# Interface replacements in a minibinder against a DUF6794 protein

The target is a DUF6794 domain-containing protein from Desulfobacterales.

Target sequence: MNDISEKLPGNVDQAVDRLISELSLYDKSMIVNMSEEELIDLQFSVGEYIRKEFRLEENHDLMESCRSVSEVDEIHVGHASYTIIMQLWKSLHKVFIFKGV

Starting binder: SSKLSDAVGKASGKLLSRQAAELLTGTFEIIIPVHKDYSVEQKIKDAEKFLKEFLKPLFEAHPELAKSEEEKEKIFNSLMEQVKKKIIEQDQ

Backbone model:
Amino acid sequence: MNDISEKLPGNVDQAVDRLISELSLYDKSMIVNMSEEELIDLQFSVGEYIRKEFRLEENHDLMESCRSVSEVDEIHVGHASYTIIMQLWKSLHKVFIFKGV
Amino acid sequence: SSKLSDAVGKASGKLLSRQAAELLTGTFEIIIPVHKDYSVEQKIKDAEKFLKEFLKPLFEAHPELAKSEEEKEKIFNSLMEQVKKKIIEQDQ
């Protein structure tokens, strides 16, 4: 737990891996079952967590990684946290491959 | 962490409302995260655990879905029947 506070993720993959390691099975299940439109609600809460815990305003390596993944010329912290959320959502869909009912 | 879990919970209301409506209208779909490399038996055990954990907050947020433990059990068993069929089909 405290090991994470000593070193910030330096790229999007590391940020996503950090979030996956912190999320319970239940929280992962909620996220993976969200539609793309419903990810906007994650931005208002999980996005705030990401901006604060990963110190996005100061974390230039992670911000550059988010910019590169988003394929934009410039990126602000709101767009960067949403980029991380989107990549988390996509990553969960790749790892857990079952669609039921 | 509890901060992250709280943040996910705050964002889940629309998902839960949509899935409750889907359950009532017979169009319910849910992604159940199971490991691709596990045996059929282990996938079913993991899916059962996952579905139990997922349905609890759904029933809590939307008590109209089931008025008794018997009704909750009927819904669970019906969904698990479909999940088992899907897991077996994917293994073939």

Every structure and binding outcome here comes from prediction, not measurement.

## Helix 1 and the target's helices

The first mutant combines L4W, S12F and P57I. Binder L4 lies against target L19, E22, L23, V46 and Y49, while S12 grazes target M30 and M34, and P57 in helix 2 meets target Y26. The predicted effect is negative. W4 and I57 keep the same partners and F12 settles against target M30, I31 and M34, but binder A7 and A11 lose contact with target S45 and D41, respectively. The larger rings may displace helix 1.

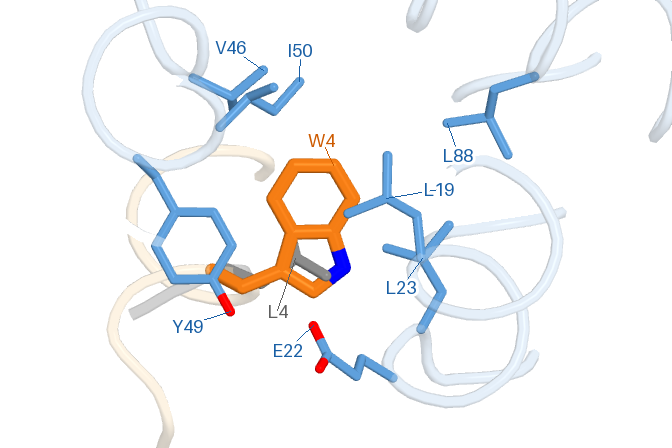
L4W near target L19, L23 and Y49, with the old side chain gray, the new one orange and target residues blue. The close-ups each come from a single predicted structure, whose polar contacts are dashed; the text follows the consensus of the predictions, so the two can differ.

L15V, R18V and I32L are also tried on the starting binder. In helix 1, L15 touches target M30, N33 and M34, and R18 hydrogen-bonds to the target N33 backbone and salt-bridges target E38. Strand residue I32 pairs with the target F98 backbone. The predicted loss is large. V15 keeps its partners, but V18 has no stable contact and L32 touches target F98 without the backbone bond. The missing polar links probably contribute.

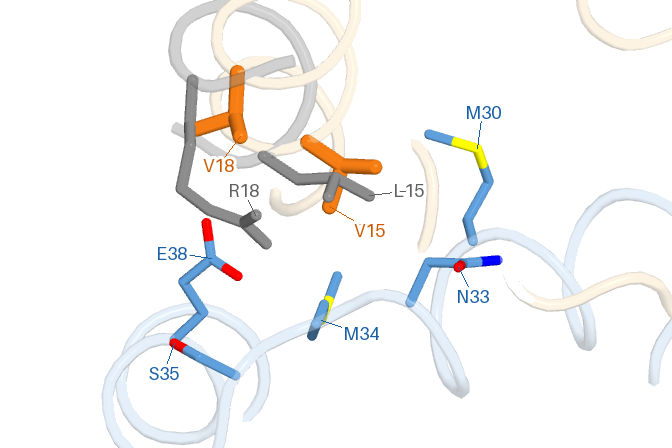
L15V and R18V beside target M30, N33, M34 and E38.

## The strand and its neighbours

The next mutant carries I30L, P33V, Y38A and E53Q. Binder I30 pairs with the target G100 backbone, loop residue P33 rests on target F96, Y38 has no lasting contact, and E53 in helix 2 skims target Y26. This is a better predicted binder and becomes the current lead, with all four replacements carried forward. L30 keeps the pairing, V33 meets target K28 and S29 with a backbone hydrogen bond to the latter, and Q53 leans on target Y26. Unlike proline, valine has a backbone NH to donate, which may help seat the loop, although its contribution is not isolated.

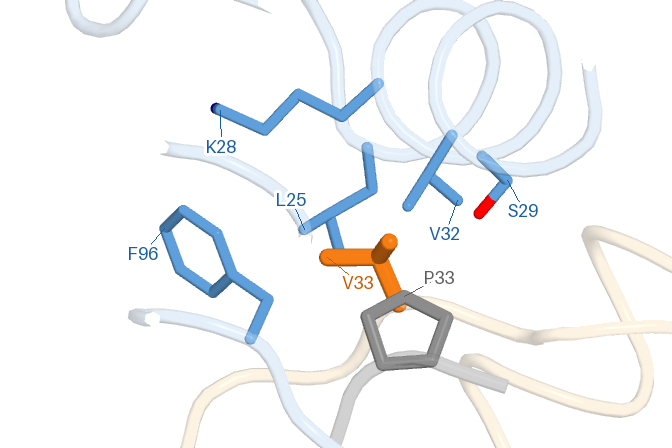
P33V among target K28, S29 and F96.

Q19D, I32M and K86R alter a helix 1 residue that brushes target N33, the strand residue paired with target F98, and a helix 3 lysine lying against that same phenylalanine. By the model, this mutant is far less likely to bind. It cannot be placed reliably, so no contacts explain the result. Flexible methionine may support the strand less well than β-branched isoleucine.

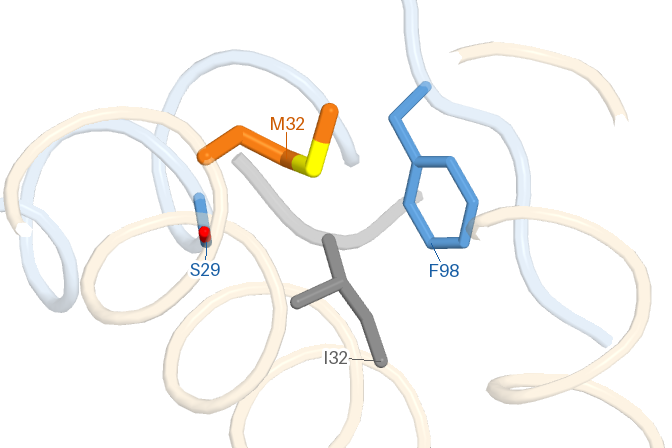
I32M overlaid on the lead's pose, near target S29 and F98.

Another mutant joins S5K, L15R and V33L. Binder S5 hydrogen-bonds to target D27, L15 covers target M30, N33 and M34, and V33 sits against target K28 and S29. The predicted effect is strongly negative, and no dependable complex emerges. Charged arginine may suit the methionine patch poorly, and leucine may crowd the loop site.

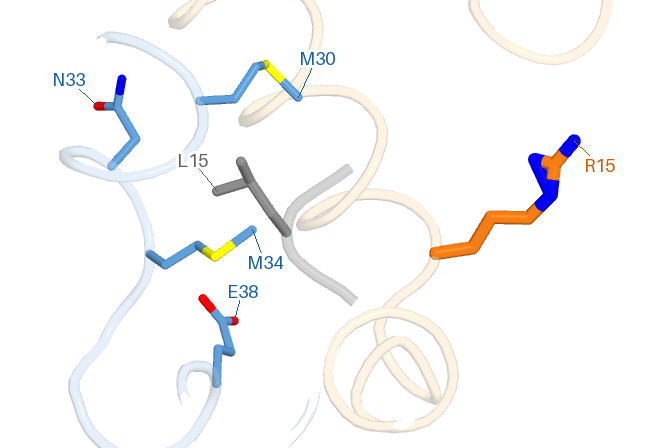
L15R on the lead's pose, beside target M30, N33 and M34.

## Helices 1 and 3

A7G, L16Y and I87E come next. Binder A7 touches target S45 and V46, L16 only brushes target M30, and I87 lies on target F98. Predicted binding is essentially unchanged, and the current lead stays. G7 retains a backbone hydrogen bond to target S45 but gives up alanine's packing, Y16 bonds to target Y26 and covers target M30, and E87 still meets target F98. Added and lost contacts may offset each other.

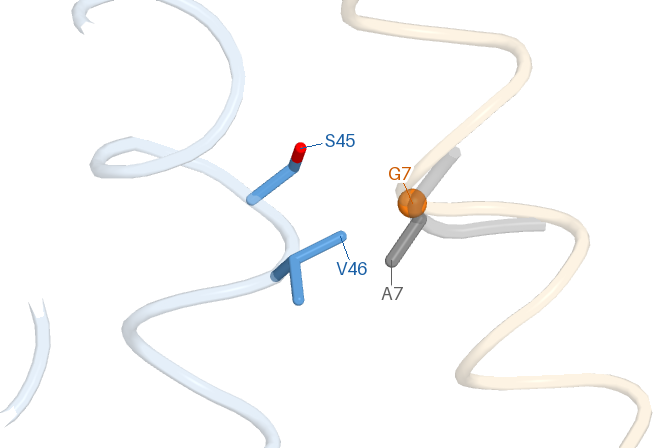
A7G opposite target S45 and V46.

## Strand side chains and nearby helices

R18Y, I31A and V33M are combined. Binder R18 links to target N33 and E38, I31 touches target V32 and bonds through its backbone to target N33, and V33 meets target K28 and S29. The result is a much poorer predicted binder, with no trustworthy placement. Tyrosine cannot form the salt bridge and alanine offers little hydrophobic surface, though the longer loop side chain could also be responsible.

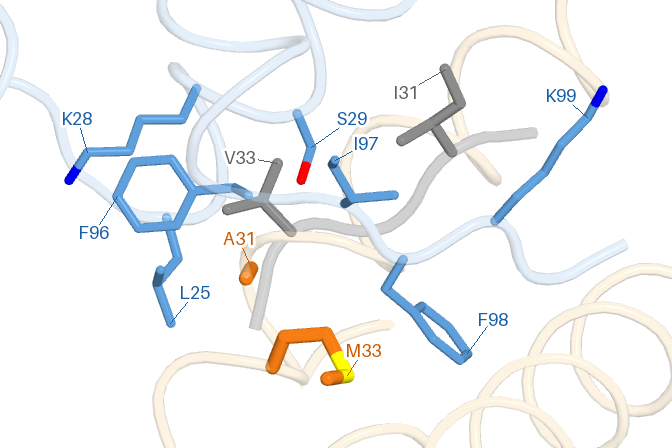
I31A and V33M on the lead's pose, near target K28, S29, I97 and K99.

The following mutant has V8W, L30Y, V33A and F50S. Binder V8 nestles against target D27 and I31, L30 pairs with target G100, V33 contacts target K28 and S29, and F50 in helix 2 covers target Y26 and S29. A large predicted loss follows, and the binding geometry is unresolved. Crowding at binder positions 8 and 30 and gaps at 33 and 50 are both plausible.

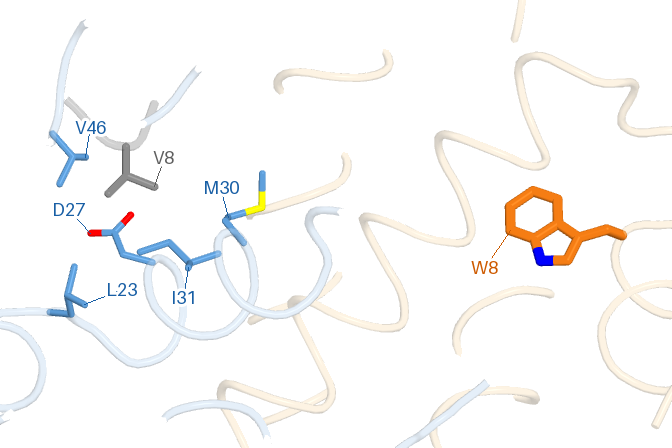
V8W superimposed on the lead's pose, near target L23, D27 and I31.

L30A, Q53N and Q82G shorten residues that contact target G100, Y26 and V101, respectively. The model finds this mutant much less likely to bind. A30 keeps its backbone pairing and N53 its partner, but G82 in helix 3 disengages, and binder E29 loses its salt bridge to target K99. This suggests that the target's terminal strand needs side-chain support as well as backbone bonds.

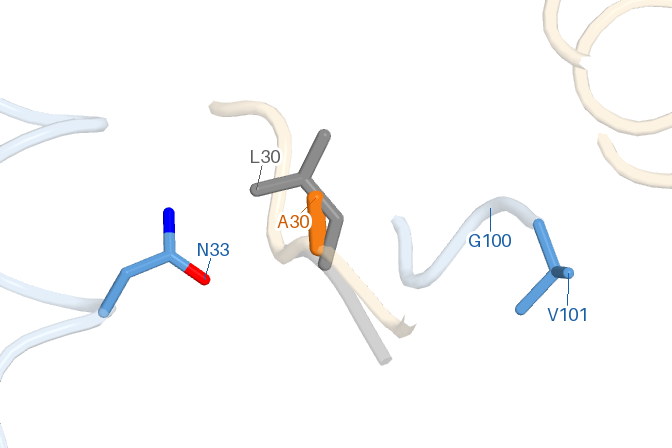
L30A beside target N33, G100 and V101.

## The length of helix 1

V8M, K10Y, E29Q and L30F are introduced together. Binder V8 touches target D27 and I31, K10 grazes target S45, E29 salt-bridges target K99, and L30 pairs with target G100. The predicted effect is sharply negative. M8 additionally reaches target L42 and V46, and Y10 meets target F44 and S45. However, the salt bridge disappears and F30 trades its backbone pairing for contact with target N33. Extra helix packing apparently cannot make up for a loosened strand.

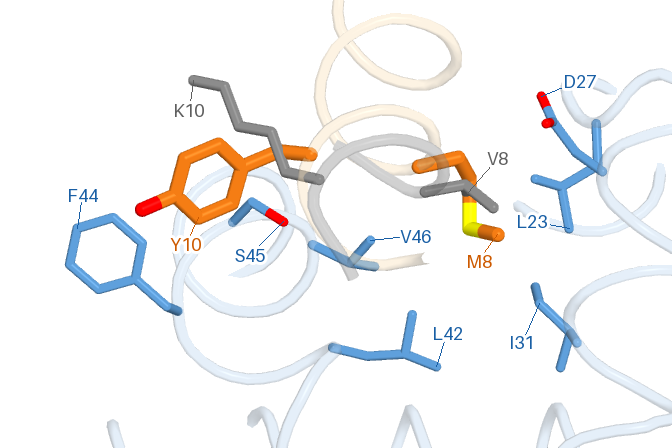
V8M and K10Y with target I31, L42, F44, S45 and V46.

In the K14R, F28L and E70A mutant, the original K14 salt-bridges target D41, loop residue F28 rests on target V101, and E70 in helix 3 has no persistent partner. There is a predicted gain, and all three replacements pass into the current lead. R14 bridges both target E37 and D41, bonds to the target E37 backbone and touches target E38, while L28 only skims target V101. Arginine's broad guanidinium group plausibly suits this acidic cluster, but the other replacements may share the credit.

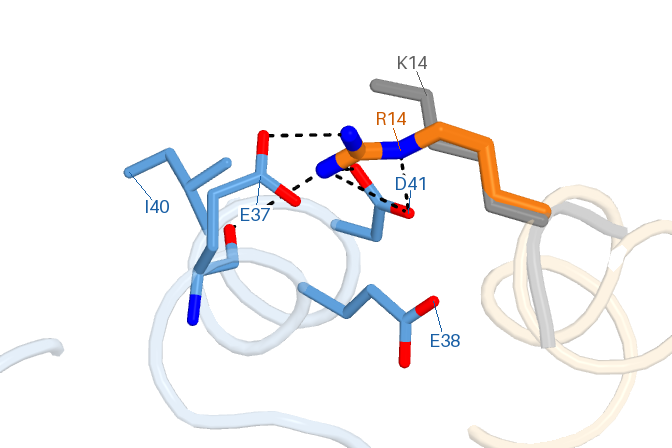
K14R facing target E37, E38 and D41.

S5Y, R14L and I31V follow. Binder S5 bonds to target D27, R14 engages the acidic cluster, and I31 now touches target V32, N33, I97 and K99. This is a far poorer predicted binder. Y5 lies on target Y26 without the former hydrogen bond, L14 touches target D41 without any salt bridge, and V31 no longer reaches target I97 or K99. Lost polar bonds and thinner strand packing probably both matter.

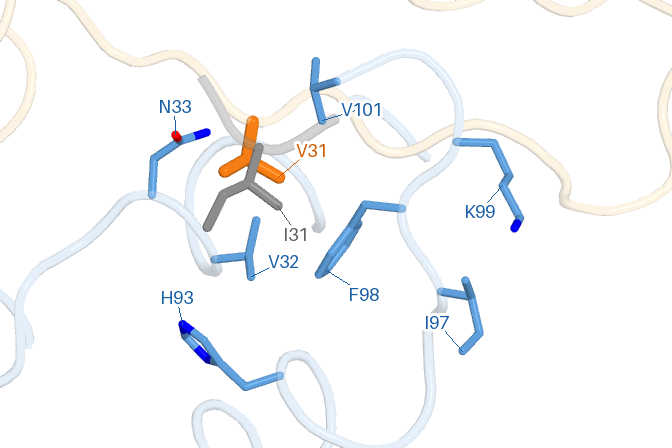
I31V among target V32, N33, I97 and K99.

## The loop and the target's terminal strand

Next come R14K, V33F and Q82S. Binder R14 bridges target E37 and D41, V33 fits against target K28 and S29, and Q82 lightly contacts target G100 and V101. The predicted loss is severe, leaving no credible arrangement of the complex. Earlier leads dock with K14, so the bulky F33 is a likelier cause than the return to lysine.

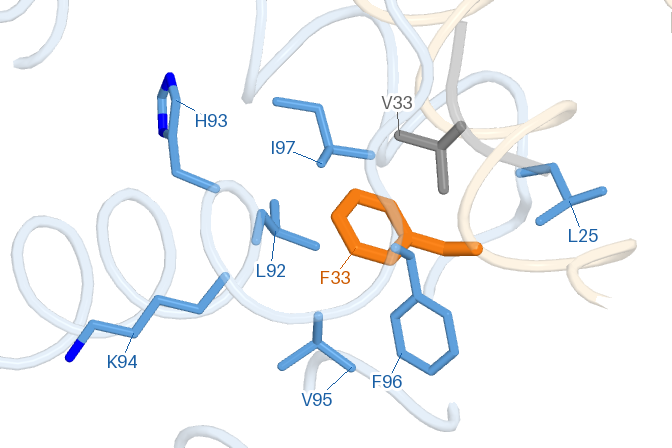
V33F on the lead's pose, near target L25, H93 and F96.

K10E, L16Q, I32K and Q90M form another mutant. Binder K10 touches target S45 and L16 meets target M30, while I32 and Q90 engage target F98 through backbone pairing and packing, respectively. Binding becomes far less likely, by the model, and the placement is uncertain. Polar side chains at binder positions 16 and 32 may suit their hydrophobic neighbours poorly.

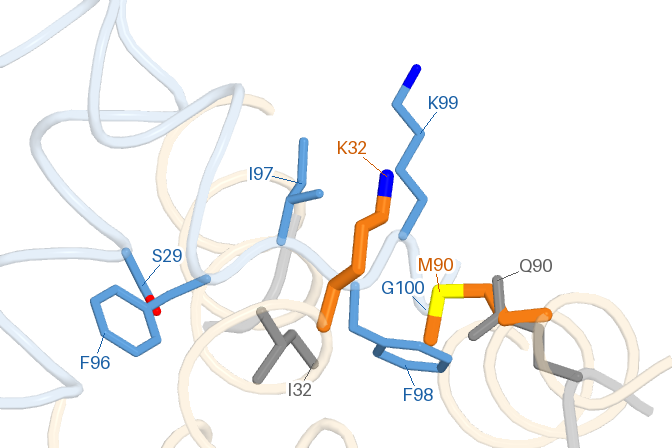
I32K and Q90M overlaid on the lead's pose, around target F96, F98 and G100.

V8Y, I32L, V33Y and H35G span helix, strand and loop. Binder V8 contacts target D27 and I31, I32 pairs with target F98, V33 meets target K28 and S29, and H35 rests on target L25. The predicted effect is heavily negative, with no reliable structure to inspect. Either tyrosine could overfill a valine-sized site, and glycine may loosen the loop.

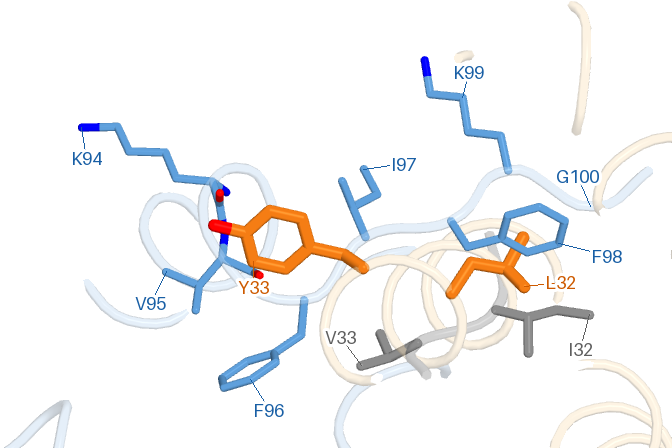
V33Y and I32L on the lead's pose, beside target F96, I97 and F98.

R14Q, L30K and Q53H replace the arginine at the acidic cluster, the leucine contacting target G100 and V101, and the glutamine against target Y26. The mutant is a much poorer predicted binder. Q14 keeps only contact with target E38, K30 loses the strand pairing, and H53 touches target Y26 without the lead's backbone hydrogen bond. Weakening the charged anchor and the strand together is a likely explanation.

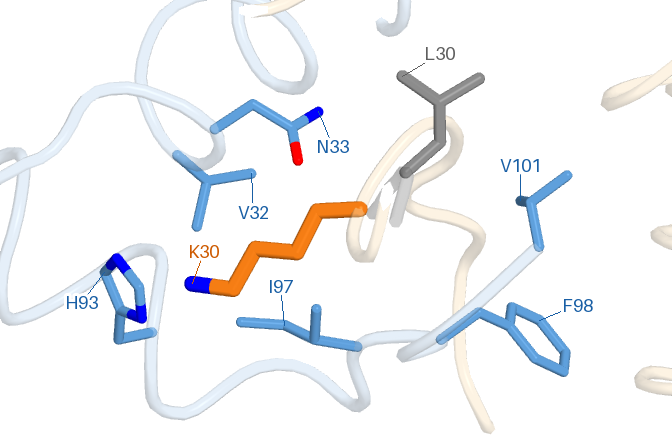
L30K near target N33, F98 and V101.

## The complete interface

The best design carries K14R, F28L, I30L, P33V, Y38A, E53Q and E70A. It is a far better predicted binder than the start, and its interface is modelled with confidence.

Final binder: SSKLSDAVGKASGRLLSRQAAELLTGTLELIIVVHKDASVEQKIKDAEKFLKQFLKPLFEAHPELAKSEAEKEKIFNSLMEQVKKKIIEQDQ

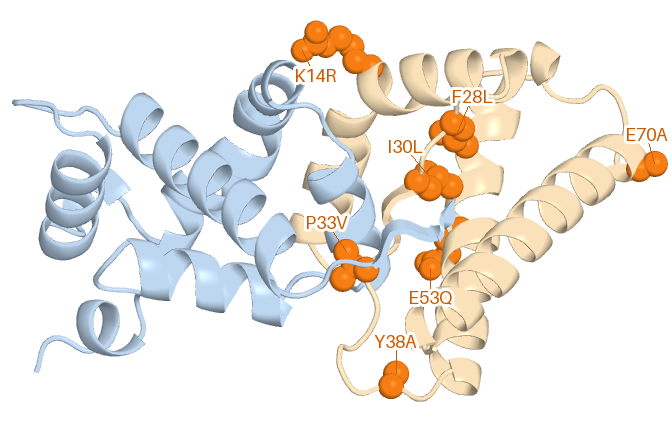
The final complex, with the target pale blue, the binder pale orange and the changed side chains as orange spheres.

Every mutant holds several replacements, so preferences at single positions remain inferences. Along binder helix 1, the predictions favor modest aliphatic side chains at L4, V8 and L15, a small hydrogen-bonding residue at S5, and arginines at 14 and 18 facing target E37, E38 and D41.

In the binder strand, they favor the branched hydrophobic run L30, I31 and I32, with backbone pairing to target G100 and F98 intact. Valine is favored at binder position 33, against target K28 and S29: no mutant that replaces it can be placed reliably. Binder F50 and Q53 cover target Y26, while V83, K86, I87 and Q90 of helix 3 surround target F98.

The predictions disfavor combinations that put aromatic bulk at binder positions 8, 30 or 33, introduce charge at 15, 30 or 32, trim the strand's side chains, or remove the positive charges facing the acidic cluster.